# Nanobody variants against methylmalonyl-CoA epimerase

The target is methylmalonyl-CoA epimerase from Actinomycetes, an enzyme that interconverts the two epimers of methylmalonyl-CoA. The site is a surface of loops, strands and helices where acidic and nonpolar residues mix. The binder is a 118-residue nanobody (VHH).

Target sequence: MSASLTDSTDNTDNSSDTTAEKGTADLFTMIDHVGIAVADLDAAIAFYRDTFGMTCLHQEVNEEQGVAEAMMAVGDSGSCIQLLSPLSPDTTIGKFLAKNGPGIQQMAYRVTDIDAVCTTLRERGVRLLYDAPKRGTSNSRVNFVHPKDAGGVLVELVEPATAGSPGGNH

Starting nanobody: QVQLQESGGGLVQPGGSLRLSCAASGFTFSKYTMSWVRQAPGEGREWVSSIYSSGRPTYYADSVKGRFTIARDNVKNTLYLLMDSLKSDDTAVYYCARIGATPEEFSWGQGTQVTVSS

Predicted starting complex, target first:
């Protein structure tokens, strides 16, 4: 009866399994941004610049999401305030404003491998809004966690674009 | 009461031009971001262009960049869409929309028909 002794040589897989079970923590790197719905993007940019001293790093229109957006720097942290205005009343941000008024619409986490994160979250029973990542700000890859599975907050997962990624203006 | 009234639509040949207007009343026009949105037969609504309260910045859908110009006159409370180099794909009802922060602040006009045909 030496088979159990061989198995009890304490395979280091146990420590690897512990690390693998915590794997999503290693994939989340920072709060990428906090998204704030506003009715007038230009007025909101001016407010954050003049009141809080935040610099606008980037403005973009995302026709697919129906928004005009601005990324406002928070010091040197790498985190941003994302100001979001609707392109028309019947967009997601337009509907948010109509229901809630201006306010925090989403919390976004930066991840290193969005496909791996999304796979793990689905295995844990979390509803993602898209079957595959969508194009986001600065040609990033994004997906969203449904607010009912995130304590009432729309959560964005963002994987930044790599250098030389397609989607820049040709 | 808040009103948005579009005008200036009509029948035009490909390559032609039109100027749409949207007369606004019943609110302080200069405080609001305004958009043009169009709907072709059997299609969903498509965003065309937006202009912020001061007249800047302006934004355009990729399908109309270089051909359409959005403008506003905050003295006359009027929104404009100058359409050049019109194509058959531009055939739609064009709506003026006010962008707000409450249900009462969002408004649509009645629309004006643009038809581009040879």
């Amino acid at each position: 009866m030496s088979a159990s002794l061989t198995d009890s040589t304490d395979n280091t897989d146990n420590s690897s399994d512990t690390t693998a079970e915590k794997g999503t923590a290693d994939l989340f790197t920072m709060i990428d941004h906090v998204g704030i719905a506003v009715a007038d993007l230009d007025a909101a940019i001016a407010f954050y610049r003049d009141t809080f001293g935040m610099t606008c790093l980037h403005q973009e229109v995302n026709e697919e999401q129906g928004v005009a957006e601005a990324m406002m720097a928070v010091g040197d942290s790498g985190s941003c305030i994302q100001l979001l205005s609707p392109l028309s009343p019947d967009t997601t941000i337009g509907k948010f404003l109509a229901k809630n008024g201006p306010g925090i619409q989403q919390m976004a986490y930066r991840v290193t491998d969005i496909d791996a994160v999304c796979t793990t979250l689905r295995e844990r029973g979390v509803r993602l809004l898209y079957d595959a990542p969508k194009r986001g700000t600065s040609n990033s890859r994004v997906n969203f966690v449904h607010p009912k599975d995130a304590g009432g907050v729309l959560v964005e997962l963002v994987e930044p674009a790599t250098a030389g990624s397609p989607g820049g203006n040709h | 009461q808040v009103q948005l009234q579009e005008s200036g639509g009509g029948l035009v040949q490909p390559g032609g031009s039109l100027r749409l207007s949207c007369a606004a009343s019943g609110f302080t026009f200069s405080k609001y971001t305004m958009s043009w949105v169009r709907q072709a037969p059997g299609e969903g609504r498509e965003w065309v262009s937006s202009i912020y309260s001061s007249g800047r910045p302006t934004y355009y859908a990729d399908s109309v960049k270089g051909r359409f110009t959005i403008a506003r006159d905050n003295v006359k409370n009027t929104l404009y869409l100058l359409m050049d180099s019109l194509k058959s794909d531009d055939t739609a009802v064009y709506y003026c929309a006010r962008i707000g922060a409450t249900p009462e602040e969002f408004s649509w006009g009645q629309g004006t028909q643009v038809t581009v045909s040879s």

Numbering is sequential along each chain and follows no antibody scheme. All structures and binding effects described here are inferred by computation, and none has been measured.

In the starting design, the binding loops CDR1 and CDR2 meet an acidic patch formed by target Asp40 and Asp42, on either side of Leu41. CDR3 covers the target's Pro86–Pro89 loop and the helix carrying Gly94, Leu97 and Ala98. From the nanobody framework, Trp47 rests on target Val61, Glu63 and Leu87, and Arg45 forms a salt bridge with target Asp90.

Each variant makes two swaps in the nanobody. It is built from and compared with the reference, meaning the best design so far.

## The acidic patch and the CDR3 surface

S35D in CDR1 and Y52F in CDR2 are together predicted to weaken binding greatly. In the reference, Ser35 hydrogen-bonds to the backbone of target Leu87, while Tyr52 lies over the acidic patch and hydrogen-bonds to target Ser85. The variant has no reliable bound model, so its contacts are unknown. A carboxylate at 35 may be costly to bury against backbone.

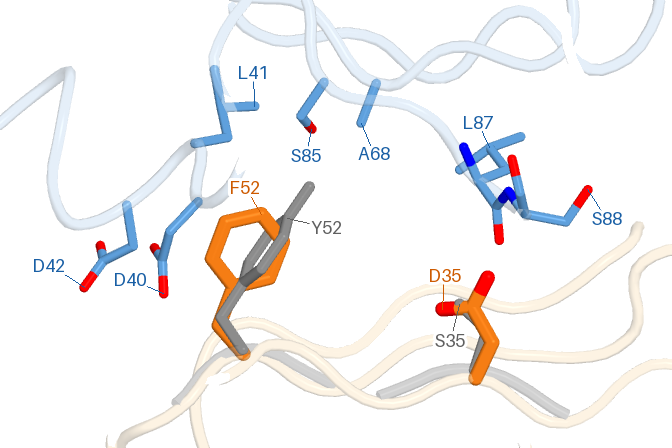
Y52F and S35D laid onto the reference pose near target Asp40, Asp42, Ser85 and Leu87, with old side chains gray, new ones orange and target residues blue. The close-ups each come from a single predicted structure, whose polar contacts are dashed; the text counts only contacts that most of the models share.

With T33K in CDR1 and A101L in CDR3, the modelled interaction gets much weaker. Before the swaps, Thr33 hydrogen-bonds to target Asp40 and Ala101 touches target Pro102; afterward, the nanobody cannot be placed with confidence. Lysine would complement the aspartate's charge, but either larger side chain may lack room.

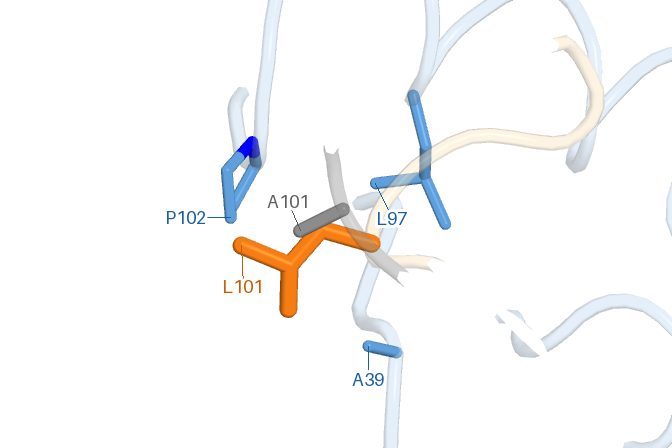
A101L superimposed on the reference pose, with target Ala39, Leu97 and Pro102.

The CDR3 pair I99F and F106D is far inferior by the score. The reference sets Ile99 against target Pro86, Ser88 and Pro89, and Phe106 against target Pro89 and the helix. No dependable complex emerges for the variant. A ring at 99 could crowd the loop, and aspartate is an unlikely partner for the helix's nonpolar face.

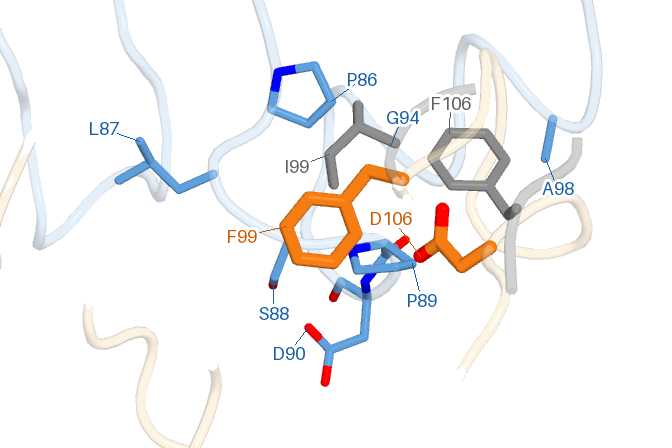
I99F and F106D laid onto the reference pose beside target Pro86, Pro89, Gly94 and Ala98.

Combining Y52N with F106M makes the modelled interaction much weaker. The swaps remove aromatic rings from the acidic patch and the helix at once, and the binding position becomes uncertain. Asparagine may be too short and polar to cover target Leu41, though its effect is not isolated.

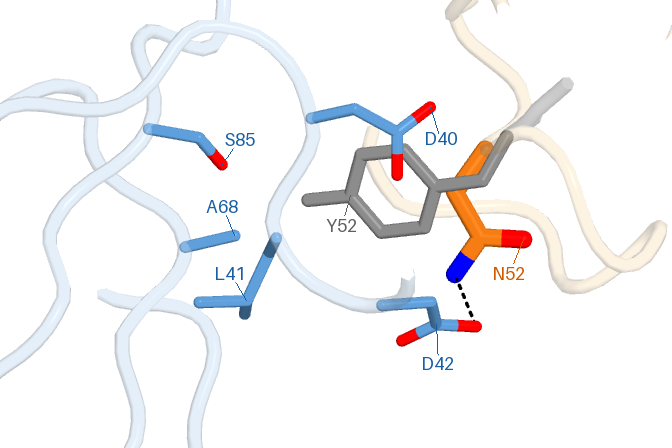
Y52N beside target Asp40, Leu41, Asp42 and Ser85.

Y52M, paired with P103A in CDR3, is predicted to strengthen binding greatly. Met52 keeps tyrosine's contacts with target Asp40, Leu41 and Asp42 but gives up the hydrogen bond to Ser85. Ala103 touches target Ala98, as proline does. A flexible nonpolar chain may fit the patch more easily, and removing proline may relax CDR3, but the contacts alone do not explain the gain. Both swaps carry forward into the new reference.

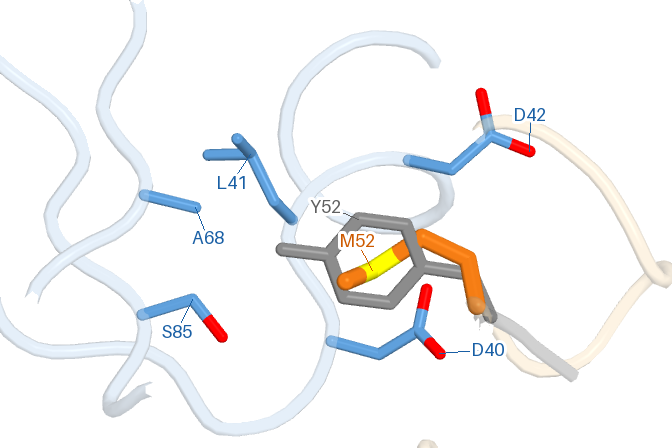
Y52M with target Asp40, Leu41, Asp42 and Ser85.

When S35G joins the CDR2 swap P57F, the result is far inferior by the score. Glycine lacks the hydroxyl that links Ser35 to the backbone of target Leu87, and phenylalanine adds nonpolar bulk where Pro57 meets target Asp42. Either could explain why no convincing bound arrangement appears.

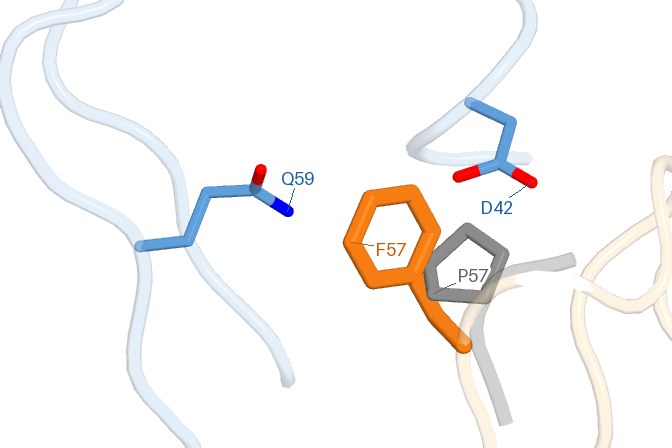
P57F near target Asp42 and Gln59.

## Around the target's Pro86–Pro89 loop

I99F with F106P is predicted to weaken binding sharply. Both original side chains touch target Pro89, and the variant yields no trustworthy pose. Proline restricts the backbone and could reshape CDR3, adding to any crowding from Phe99.

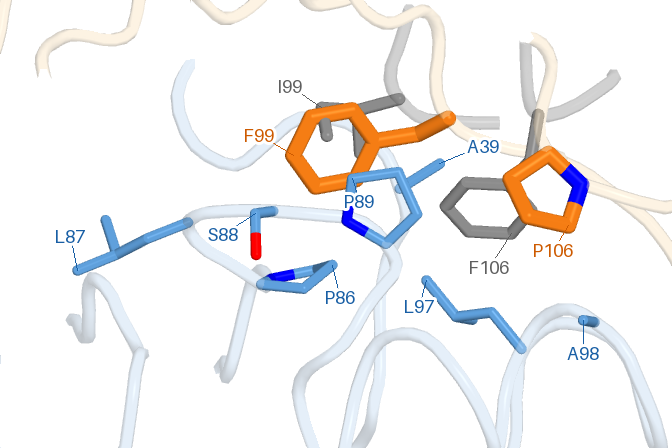
I99F and F106P with target Pro86, Ser88, Pro89, Leu97 and Ala98.

Under T33I and I99F, the modelled interaction gets much weaker. Isoleucine resembles Thr33 in its branching but cannot make the side-chain hydrogen bond to target Asp40. The new contacts are unresolved. Phe99 fares badly with three different partners, which suggests a poor fit against the loop, although it is not tested alone.

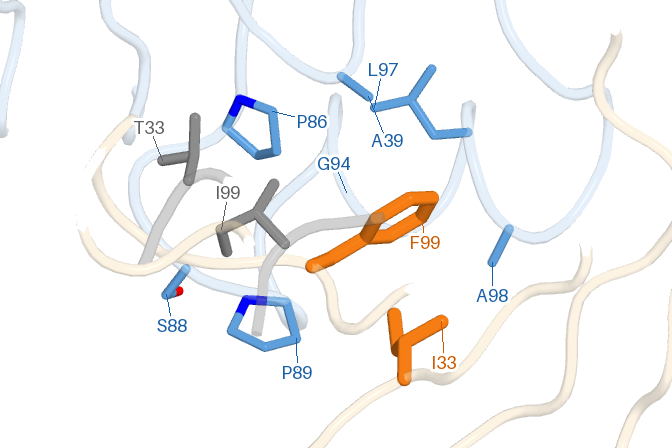
I99F and T33I near target Ala39, Pro86, Ser88 and Pro89.

The variant carrying T33H and the CDR3 swap T102L is far inferior by the score. In the reference, Thr33 bonds to target Asp40, whereas Thr102 only grazes target Leu97 and Ala98. The variant has no well-defined placement. Since lysine, isoleucine and histidine at 33 all accompany large losses, that position may need a small polar residue.

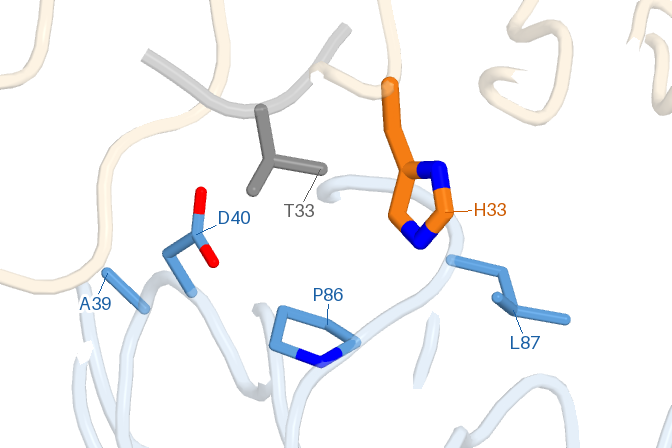
T33H among target Ala39, Asp40, Pro86 and Leu87.

## CDR2 and the helix contacts

S54G in CDR2, together with T102E, leaves the modelled interaction about unchanged. Gly54 loses serine's hydrogen bond to target Asp42, and Glu102 only brushes target Ala98. Elsewhere, Thr33 gains a hydrogen bond to the backbone of target Ala39, and Ser107 reaches target Pro89. Meanwhile, Tyr59 loses its bond to target Gln59, and Ala101 and Ala103 leave target Pro102 and Ala98. These changes may offset each other, and neither swap is kept.

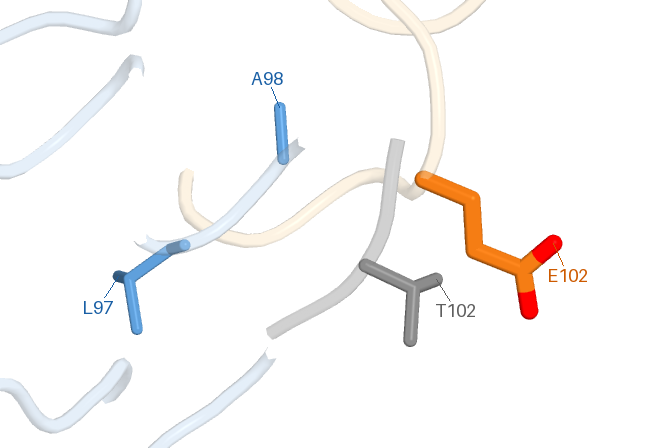
T102E beside target Leu97 and Ala98.

Pairing S50N in CDR2 with A103Y is predicted to weaken binding greatly. Ser50 hydrogen-bonds to the backbone of target Leu87, and Ala103 sits against target Ala98. Both replacements are larger and could push the surfaces apart, but the variant's model is too uncertain to show this.

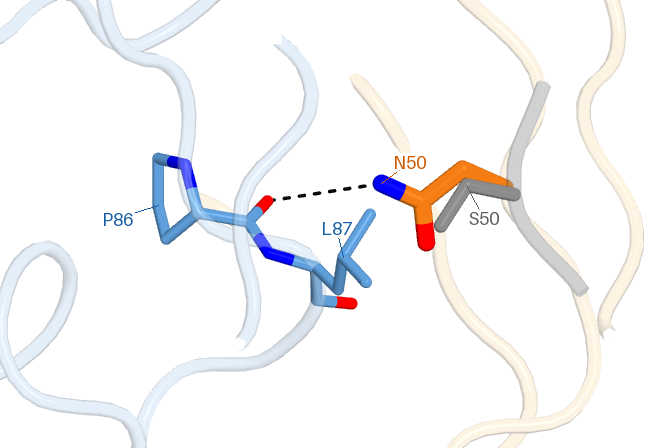
S50N next to target Pro86 and Leu87.

With Y59V in CDR2 and A103L, the modelled interaction gets much weaker. Tyr59 hydrogen-bonds to target Gln59 and covers target Val61 and Ala68; valine retains only the Val61 contact. Leu103 still touches target Ala98, but the salt bridge from Arg45 to target Asp90 disappears. The lost reach across the target's strands is a plausible cause, though Leu103 may contribute.

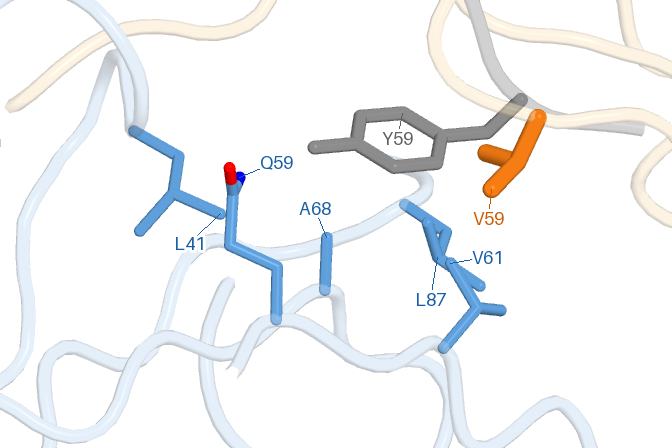
Y59V facing target Gln59, Val61 and Ala68.

S53V in CDR2 plus I99H is far inferior by the score. Ser53 holds target Asp40 through both backbone and side-chain hydrogen bonds, and valine cannot supply the latter. Histidine brings a polar ring to the spot where Ile99 meets the target's loop prolines. Both changes could hurt, and there is no credible pose to tell them apart.

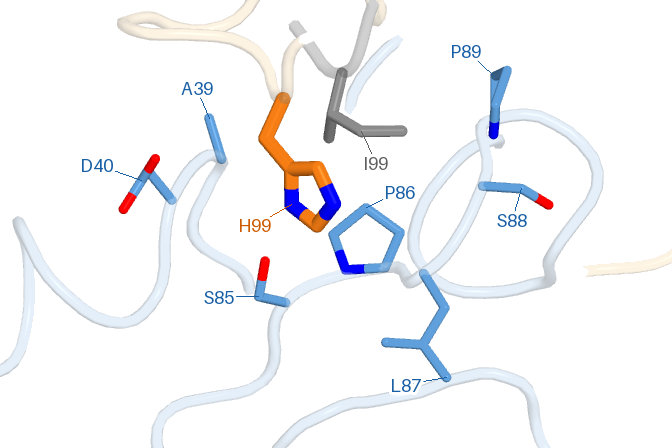
I99H with target Ala39, Pro86, Ser88 and Pro89.

Introducing S50Y and F106L is predicted to weaken binding by a wide margin. Tyrosine is probably too large for the space where Ser50 bonds to target Leu87, while leucine offers the helix less surface than Phe106. Where this variant would sit remains unclear.

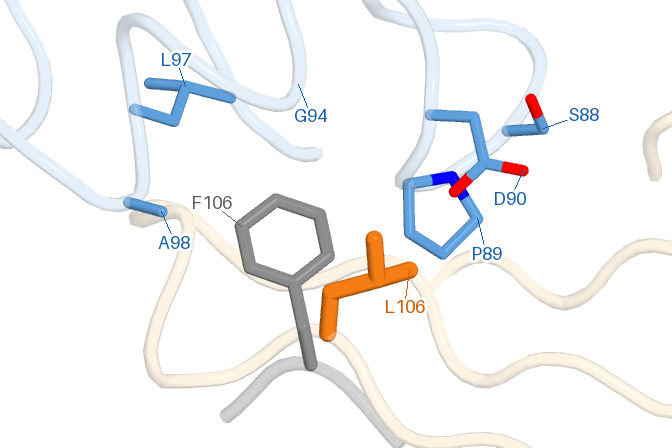
F106L overlaid on the reference pose, with target Pro89, Gly94, Leu97 and Ala98.

The adjacent CDR2 swaps R56H and P57S make the modelled interaction stronger. Arg56 has only a marginal contact with target Asp42, and His56 has no persistent partner. Ser57 hydrogen-bonds to that aspartate, where proline merely rests against it. Giving the carboxylate a donor is a reasonable explanation, although the swaps are not separated. This variant becomes the reference.

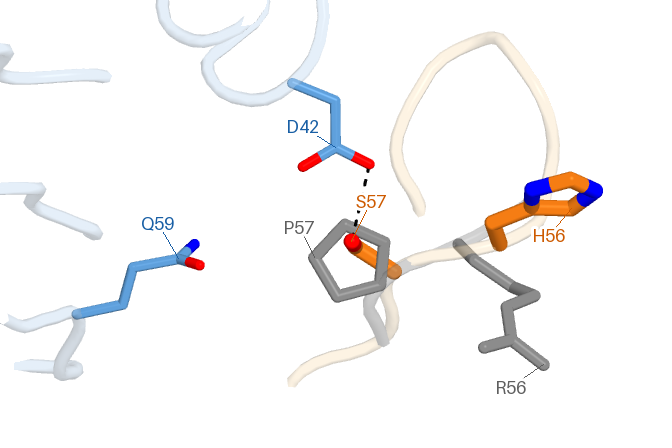
P57S and R56H near target Asp42 and Gln59.

## Nonpolar contacts of CDR2 and CDR3

M52L with F106G is about level with the reference by the score. Leu52 covers the same acidic patch as methionine, while Gly106 gives up the ring's contacts with target Pro89 and the helix. Ser107 now touches that proline, and Ala103 trades its packing against target Ala98 for a backbone-to-backbone hydrogen bond. Tyr59 loses its bond to target Gln59, and Ala101 leaves target Pro102. CDR3 may rearrange to compensate, so the earlier losses cannot simply be blamed on removing Phe106. The reference stays as it is.

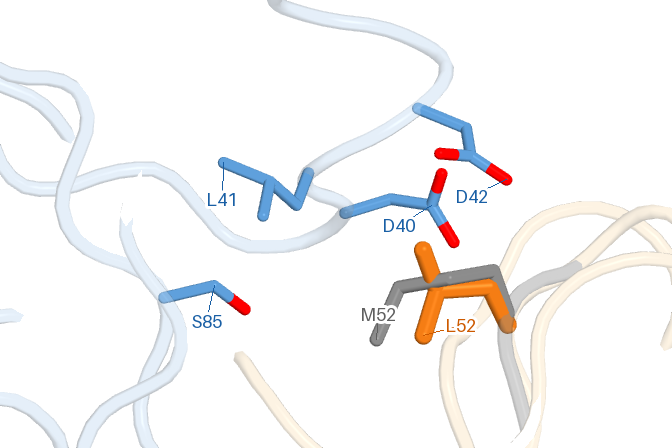
M52L against target Asp40, Leu41 and Asp42.

For I99L and A103K, predicted binding is essentially unchanged. Leu99 keeps the contacts with target Pro86, Ser88 and Pro89 and exchanges target Ala39 for Leu87. Lys103 still meets target Ala98. Trp47 loses contact with target Val61, and Tyr59 its bond to target Gln59. Another aliphatic residue seems acceptable at 99, but the pair is not carried forward.

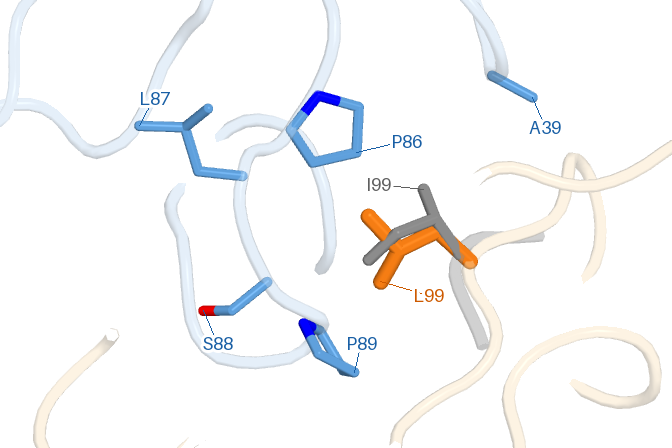
I99L, from the variant with A103K, beside target Ala39 and Pro86–Pro89.

I99L with A103M is inferior by the score. Leu99 makes the same loop contacts as in the preceding variant, and Met103 touches target Ala98, as alanine does. The two variants differ only at 103, so lysine appears to suit this background better than methionine. The contacts do not show why, and the reference is retained.

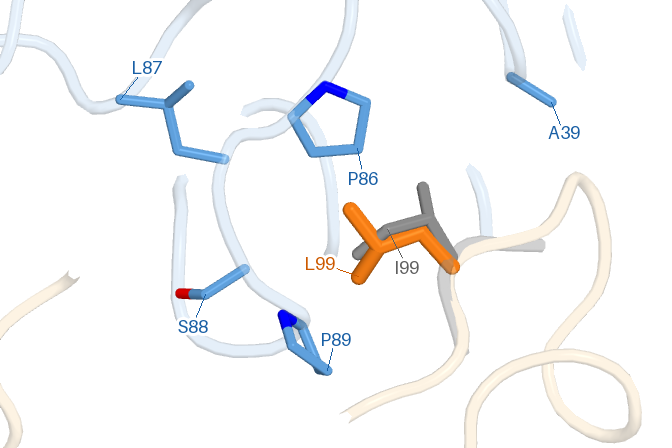
I99L, from the variant with A103M, beside target Ala39 and Pro86–Pro89.

## The whole interface

The best design of the series carries Y52M, R56H, P57S and P103A. It is far superior to the starting design by the score, and its interface is predicted with confidence.

Final nanobody: QVQLQESGGGLVQPGGSLRLSCAASGFTFSKYTMSWVRQAPGEGREWVSSIMSSGHSTYYADSVKGRFTIARDNVKNTLYLLMDSLKSDDTAVYYCARIGATAEEFSWGQGTQVTVSS

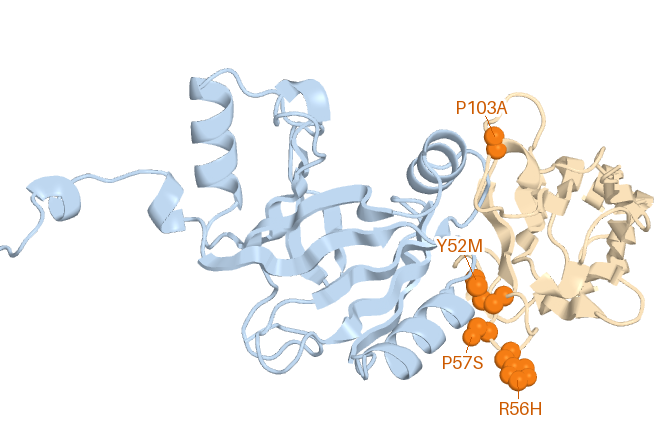
The whole final complex, with the target pale blue, the nanobody pale orange and the side chains that differ from the start as orange spheres.

At the target's acidic patch, the predictions favor small hydrogen-bond donors around a flexible nonpolar side chain. Nanobody Thr33 and Ser53 engage target Asp40, Ser57 engages target Asp42, and methionine at 52 covers the patch, with leucine apparently tolerated. Small hydroxyl residues at 35 and 50 suit the backbone of target Leu87. Tyr59 spans the target's strands, supported by framework Trp47, while Trp108 and Arg45 meet the target's Pro89–Asp90 stretch.

In CDR3, the predictions favor an aliphatic residue at 99 against the target's loop, and alanine at 103 against the helix, where lysine also seems acceptable. Phe106 covers that helix but is dispensable in at least one combination. The models argue against rings at 99, larger or charged replacements for the small polar residues at 33, 35, 50 and 53, a bulky ring at 57 and a short side chain at 59. Because every variant contains two swaps, these preferences for single positions remain inferences.